Scientist: The starting design is an antibody Fv against an archaeal thioredoxin domain-containing protein.

Target: MTDAEPRVWIFYSSKTEPELLVFYADGLAYLKDNDIEMKVVDIAEDPDTARDYDVSSTPTVLIEKEGEIEEEFGVVSYLNGILEKENLKEIIEGKVED

Starting design: VH: QVQLQQSGAELVRPGTSVKISCKASGYTFKKKEMGWVKQRPGHGLEWIGDILPLLGIINYNEKFKGKATLTADTSSSTAYMQLSSLTSEDSAVYFCATMSIREAYWGQGTTLTVSS VL: DIQMTQSSSSFSVSLGDRTTITCKASEDISNFLAWFQQKPGNAPRLLISGASTLQTGVPSRFSGSGSGKDYTLSITSLQTEDVATYYCQQLRSYPLTFGGGTKLEIK

Numbering runs sequentially along each chain, and binder residues are marked heavy or light. How does it sit?

Colleague: The structures are models, and every effect on binding is predicted from them, not measured. Heavy Lys31 forms a salt bridge with target Glu71, while heavy Arg102 pairs with target Asp54 and Glu72. Heavy Glu33, heavy Ile57, heavy Asn59 and light Tyr94 gather around the helical stretch from target Val76 to Asn80. Light Phe32 and light Leu91 rest against target Val75, and light Thr53 reaches the loop at target Ser56. This design is our first reference.

Scientist: What does heavy E33L do in CDR-H1?

Colleague: Computed binding goes down sharply. The glutamate lies against target Val76 and Ser77 and hydrogen-bonds to Ser77 and Asn80. The leucine variant has no reliable pose to inspect, but a hydrocarbon side chain cannot make those bonds, which probably accounts for the drop.

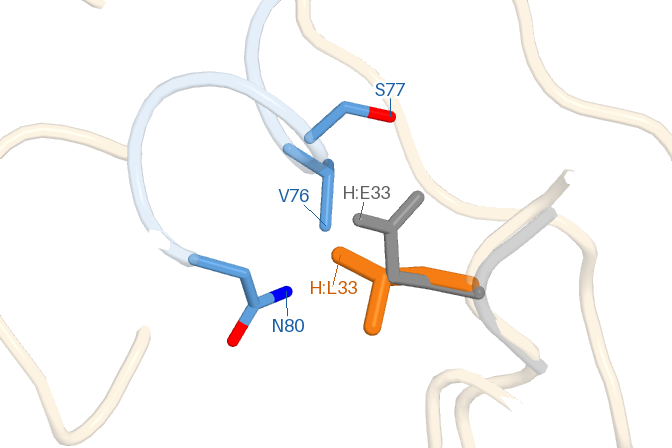
Heavy E33L overlaid on the reference pose, with the old side chain gray, the new one orange, and target Val76, Ser77 and Asn80 blue. In every panel, a dashed line is a polar contact in that particular model; the text goes by what most predictions agree on, which may be fewer bonds.

Scientist: And heavy L52I, in CDR-H2?

Colleague: Computed binding goes up, and this variant becomes the reference. Leucine only grazes target Asn80, whereas isoleucine settles against it. Branching closer to the backbone seems to put the same bulk in a more useful place. Heavy Lys31 also gains contact with target Phe73, while heavy Glu33 loses its packing and hydrogen bonds with target Ser77, so the effect may extend beyond the substituted residue.

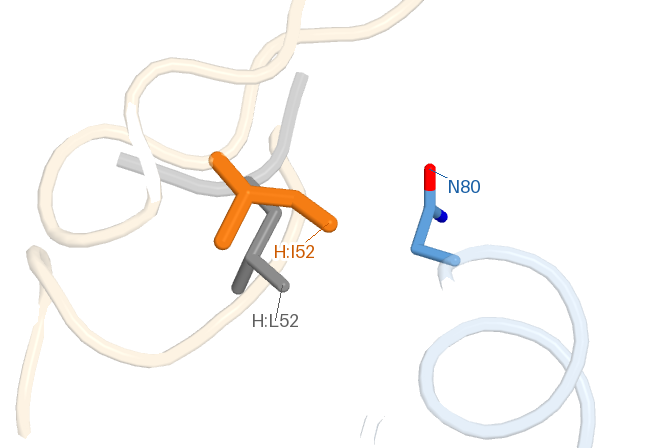
Heavy L52I beside target Asn80.

Scientist: What about light L91G in CDR-L3?

Colleague: It sends computed binding far down. The leucine makes a hydrophobic contact with target Val75, and the glycine variant cannot be placed with confidence. Removing the side chain presumably uncovers that valine and may loosen the loop too.

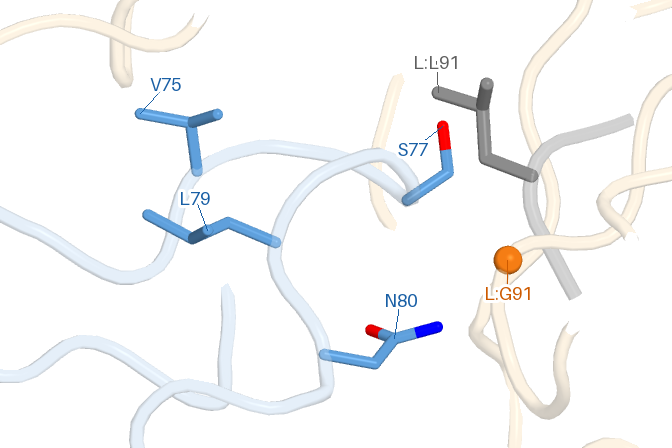
Light L91G with target Val75, Ser77, Leu79 and Asn80.

Scientist: How does light L96M fare in the same loop?

Colleague: Computed binding goes down steeply, and the pose becomes uncertain. The leucine only brushes target Leu79, so the contacts explain little. This position commonly lies where the heavy and light domains meet, and flexible methionine may support that junction less well than branched leucine.

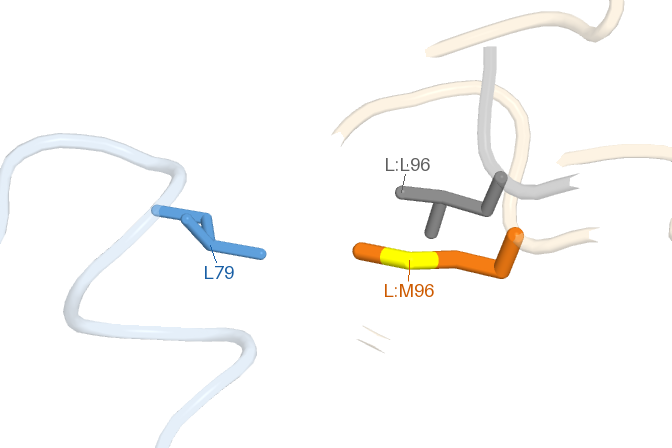
Light L96M near target Leu79.

Scientist: What happens with light G50Y in CDR-L2?

Colleague: Computed binding goes up. Glycine has no consistent contact with the target, but tyrosine lies against target Ser57 and hydrogen-bonds to Thr58. A broad ring with a polar tip plausibly suits this loop of small, hydroxyl-bearing residues. The tyrosine joins heavy Ile52 in the new reference.

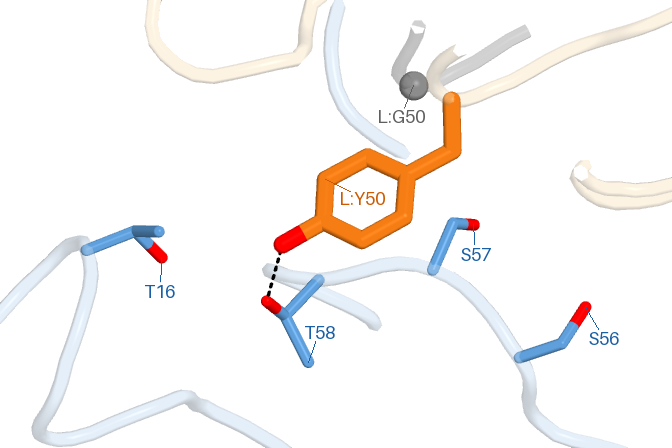
Light G50Y with target Thr16, Ser56, Ser57 and Thr58.

Scientist: And light T53W, a few residues along?

Colleague: There is a large drop in computed binding. Threonine fits against target Ser56 and hydrogen-bonds to both its backbone and its side chain. With tryptophan, no dependable pose emerges. It lacks the hydroxyl and is probably too bulky for such a close approach.

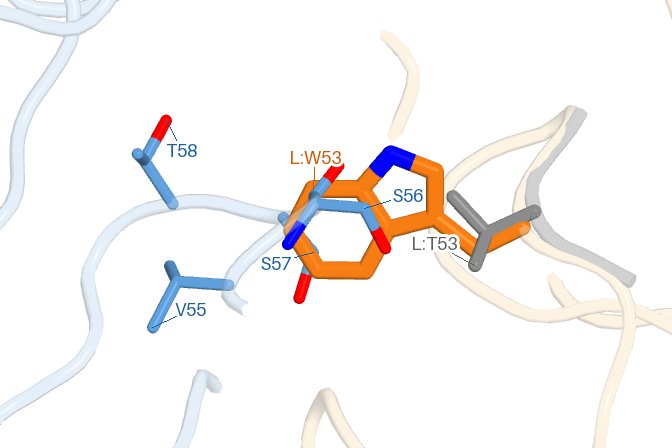
Light T53W overlaid on the reference pose near target Val55, Ser56, Ser57 and Thr58.

Scientist: Back in CDR-H1, what does heavy T28P do?

Colleague: Computed binding goes down a long way. The threonine makes only glancing contact with target Glu71, hardly enough to explain it, and the variant's placement is unresolved. Proline restricts the backbone and removes its amide hydrogen, so it may distort the loop that presents heavy Lys31 and heavy Glu33.

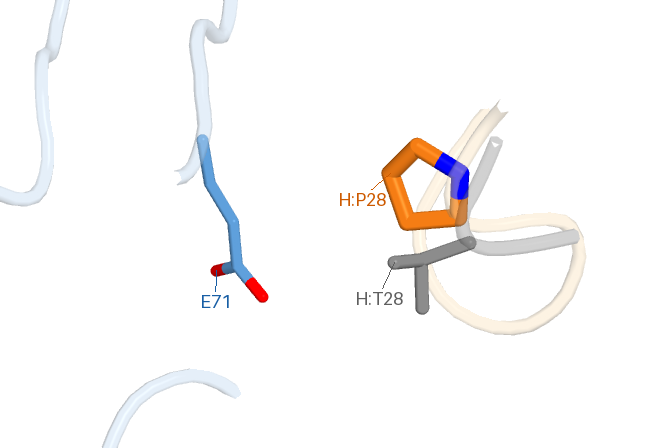
Heavy T28P overlaid on the reference pose near target Glu71.

Scientist: How about heavy K30W?

Colleague: That takes computed binding sharply down. The lysine hydrogen-bonds to the backbone of target Lys95, near the C-terminus. The tryptophan variant yields no trustworthy pose, but a rigid ring seems a poor replacement for a flexible chain that can bring an amino group to the target backbone.

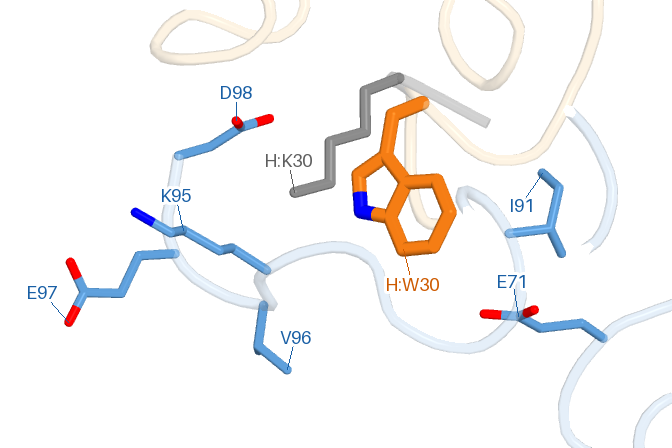
Heavy K30W overlaid on the reference pose with target Glu71, Ile91, Lys95, Val96, Glu97 and Asp98.

Scientist: What comes of light L96D?

Colleague: Computed binding goes down heavily, with no settled pose. In the current reference, the leucine just reaches target Val76 and Leu79, a hydrophobic setting that offers little to a carboxylate. Since methionine also loses here, charge is unlikely to be the whole story. Leucine's shape may matter as well.

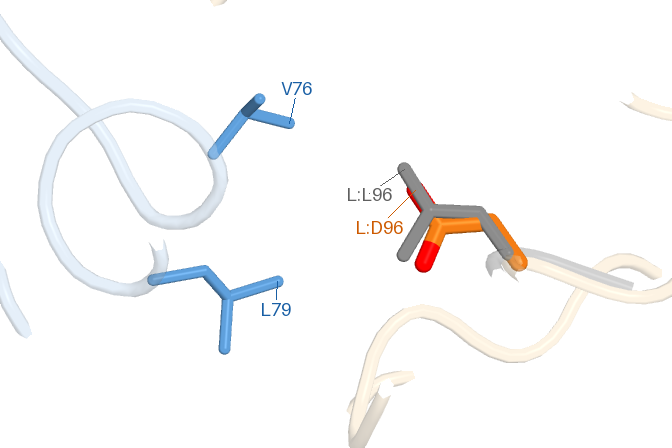
Light L96D overlaid on the reference pose near target Val76 and Leu79.

Scientist: And light R92T, also in CDR-L3?

Colleague: The variant is far down in computed binding and cannot be positioned reliably. Arginine has only marginal contact with target Leu79, so direct contacts do not explain the loss. It might help shape the loop, or its charge might complement this generally acidic target.

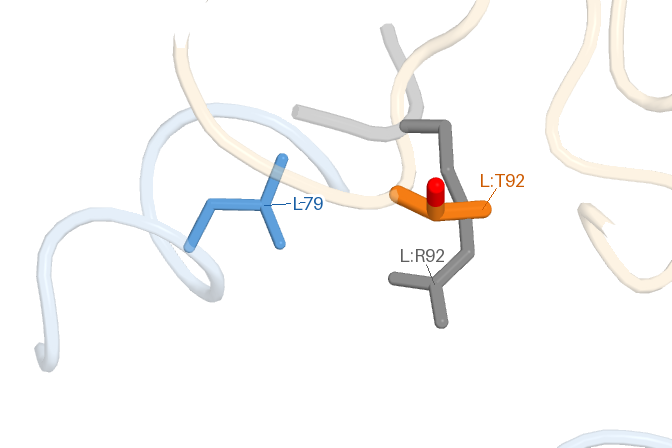
Light R92T near target Leu79.

Scientist: What does light Y50I do?

Colleague: Computed binding goes down markedly. Tyrosine supplies packing against target Ser57 and a hydrogen bond to Thr58, while the isoleucine variant's pose is in doubt. Isoleucine has neither the flat ring nor the hydroxyl. Together with the glycine comparison, this suggests that tyrosine's shape and polarity count for more than simply filling space.

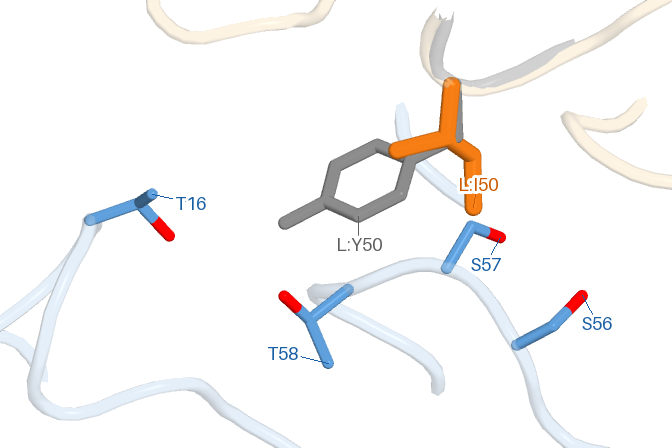
Light Y50I overlaid on the reference pose with target Thr16, Ser56, Ser57 and Thr58.

Scientist: Where does heavy K30M leave things?

Colleague: With computed binding far down, and no clear pose. Methionine is long and flexible like lysine, but cannot donate the hydrogen bond to the backbone of target Lys95. Both it and tryptophan lack the charged amino group, which points to that group as the useful feature.

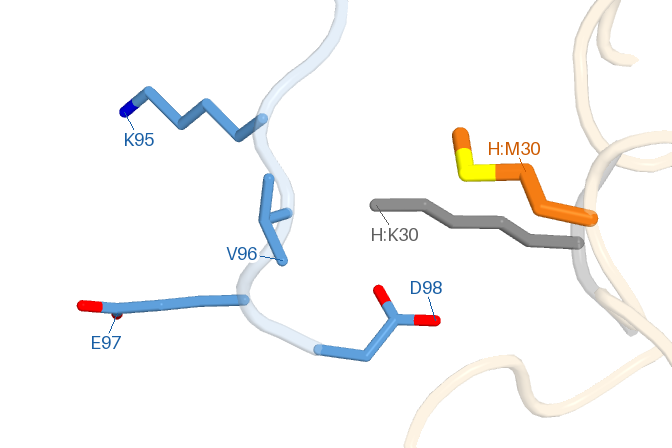
Heavy K30M overlaid on the reference pose near target Lys95, Val96, Glu97 and Asp98.

Scientist: Next door, what about heavy K31R?

Colleague: Computed binding goes down sharply. Lysine packs against target Glu71, Phe73 and Ile91, with a salt bridge to Glu71 and a hydrogen bond to the Ile91 backbone. Arginine keeps both polar interactions and the Glu71 packing, but no longer packs against Phe73 or Ile91. Heavy Leu54 loses its contact with target Ile91 too. The broader guanidinium group apparently preserves the charge pairing at the expense of the hydrophobic fit.

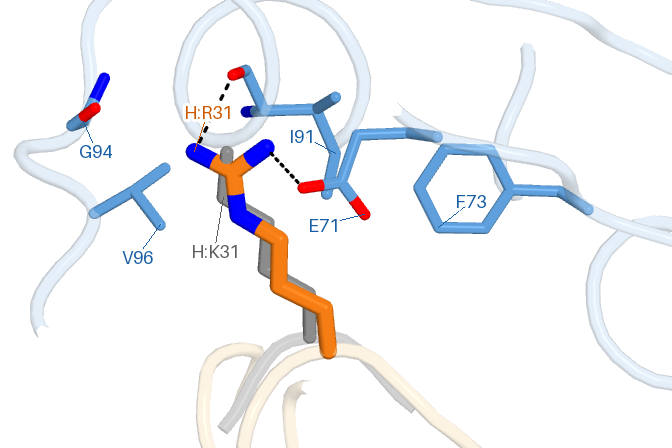
Heavy K31R with target Glu71, Phe73, Ile91, Gly94 and Val96.

Scientist: How does heavy I52N compare with the reference?

Colleague: Computed binding goes down by a wide margin. Isoleucine sits against target Asn80, and the asparagine variant has no convincing pose. An amide might seem a natural partner for another amide, but the comparisons with leucine and asparagine suggest that this position needs a particular nonpolar shape.

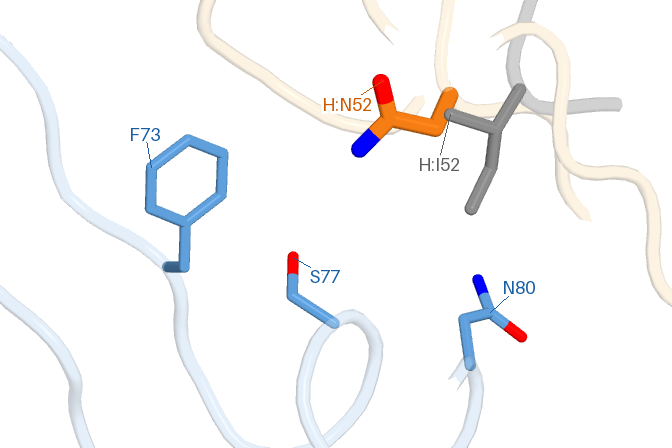
Heavy I52N with target Phe73, Ser77 and Asn80.

Scientist: And light R92V?

Colleague: Down goes computed binding, and steeply, leaving the placement uncertain. Arginine's faint contact with target Leu79 again offers little explanation. Valine and threonine are both short, uncharged and branched near the backbone, so the cause could be lost length, lost charge or a strained loop. These variants cannot separate those possibilities.

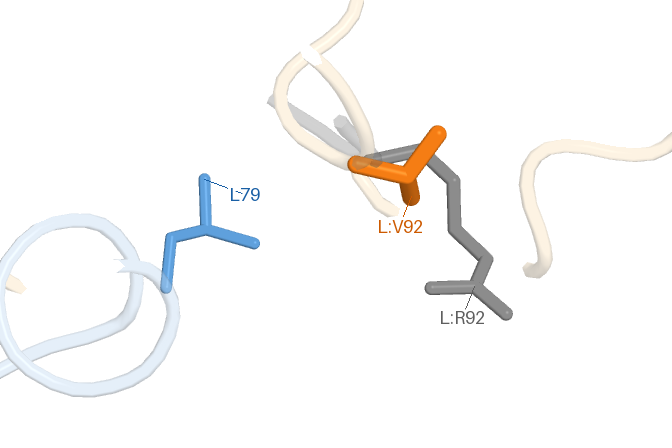
Light R92V overlaid on the reference pose near target Leu79.

Scientist: In CDR-H3, what does heavy R102Y do?

Colleague: It brings computed binding down severely. Arginine forms salt bridges with target Asp54 and Glu72, lies against Asp54, and hydrogen-bonds to the backbones of target Tyr53 and Asp54. The tyrosine variant gives no firm pose. A neutral ring with one hydroxyl is unlikely to replace a charged group that donates hydrogen bonds in several directions.

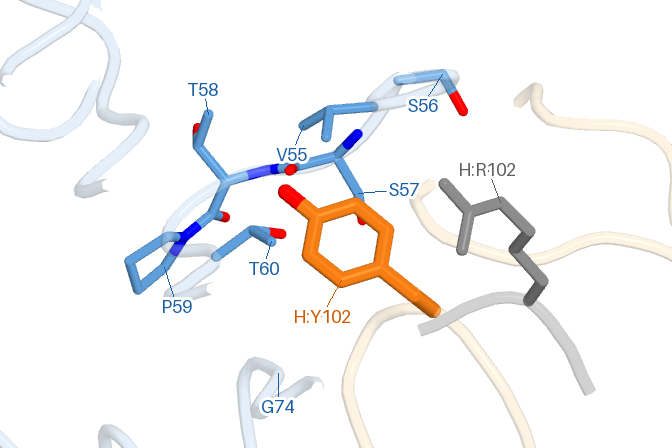
Heavy R102Y overlaid on the reference pose with target Val55 through Thr60 and Gly74.

Scientist: What about heavy D50N in CDR-H2?

Colleague: Computed binding goes down a great deal. Aspartate and asparagine both merely skim target Val76, and the visible difference lies elsewhere: light Thr53 stops packing against target Ser56. That hardly explains so large a drop. The carboxylate may help organize the binder's own loops, though that is conjecture.

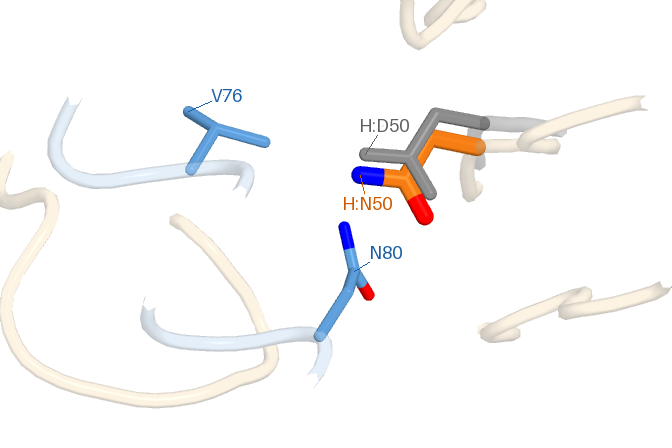
Heavy D50N near target Val76 and Asn80.

Scientist: And light F32R, in CDR-L1?

Colleague: Computed binding goes up, making this variant the reference. Phenylalanine rests on target Pro59 and Val75. Arginine gives up Pro59 but keeps Val75, and adds a salt bridge to target Glu17 and a hydrogen bond to the Thr58 backbone. Its hydrocarbon stem and charged tip seem well matched to a spot where nonpolar and acidic surfaces meet. Elsewhere, heavy Thr28 gains packing against target Val96, and heavy Glu33 regains its packing and backbone hydrogen bond with target Ser77.

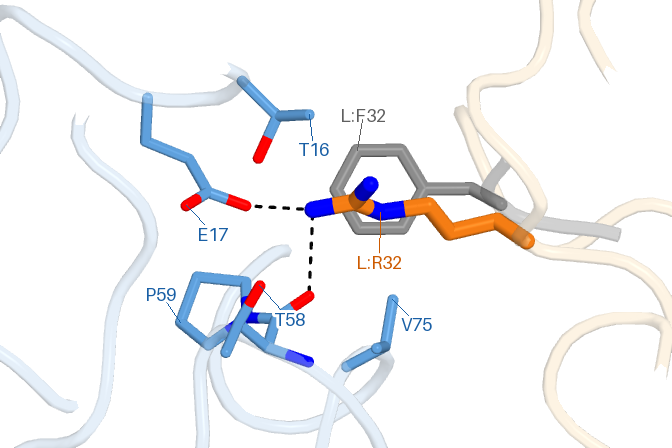
Light F32R with target Thr16, Glu17, Thr58, Pro59 and Val75.

Scientist: Which design is best overall?

Colleague: The one carrying heavy L52I + light G50Y + light F32R. Its computed binding is far above the starting design's, and its interface is modelled with confidence.

Final design: VH: QVQLQQSGAELVRPGTSVKISCKASGYTFKKKEMGWVKQRPGHGLEWIGDIIPLLGIINYNEKFKGKATLTADTSSSTAYMQLSSLTSEDSAVYFCATMSIREAYWGQGTTLTVSS VL: DIQMTQSSSSFSVSLGDRTTITCKASEDISNRLAWFQQKPGNAPRLLISYASTLQTGVPSRFSGSGSGKDYTLSITSLQTEDVATYYCQQLRSYPLTFGGGTKLEIK

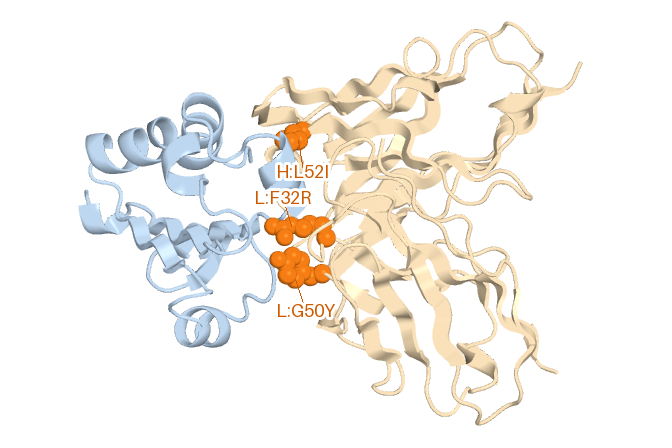
The final complex, with the target pale blue, the binder pale orange, and side chains that differ from the start as orange spheres.

Scientist: So what does this target want from a binder?

Colleague: The predictions favor positive charges placed at its acidic residues: heavy Arg102 for target Asp54 and Glu72, light Arg32 for target Glu17, and heavy Lys31 for target Glu71, where lysine also packs against target Phe73 and Ile91. Heavy Lys30 supplies a donor for the target Lys95 backbone.

Along the helical stretch, they favor branched hydrophobic side chains, with light Leu91 on target Val75, light Leu96 on target Val76 and heavy Ile52 on target Asn80. Polar partners sit alongside: heavy Glu33 bonds to target Ser77, and heavy Asn59 and light Tyr94 to target Asn80. The target loop from Ser56 to Thr58 suits hydroxyl-bearing residues, a large one at light Tyr50 and a small one at light Thr53.

They argue against replacing those hydrogen-bonding groups with nonpolar ones, adding bulk at light Thr53, putting proline at heavy 28, or giving up the branched hydrophobic side chains. They also favor keeping heavy Asp50 and light Arg92 despite their minimal target contact. Even substitutions as conservative as heavy K31R, heavy D50N and light L96M carry a large predicted cost.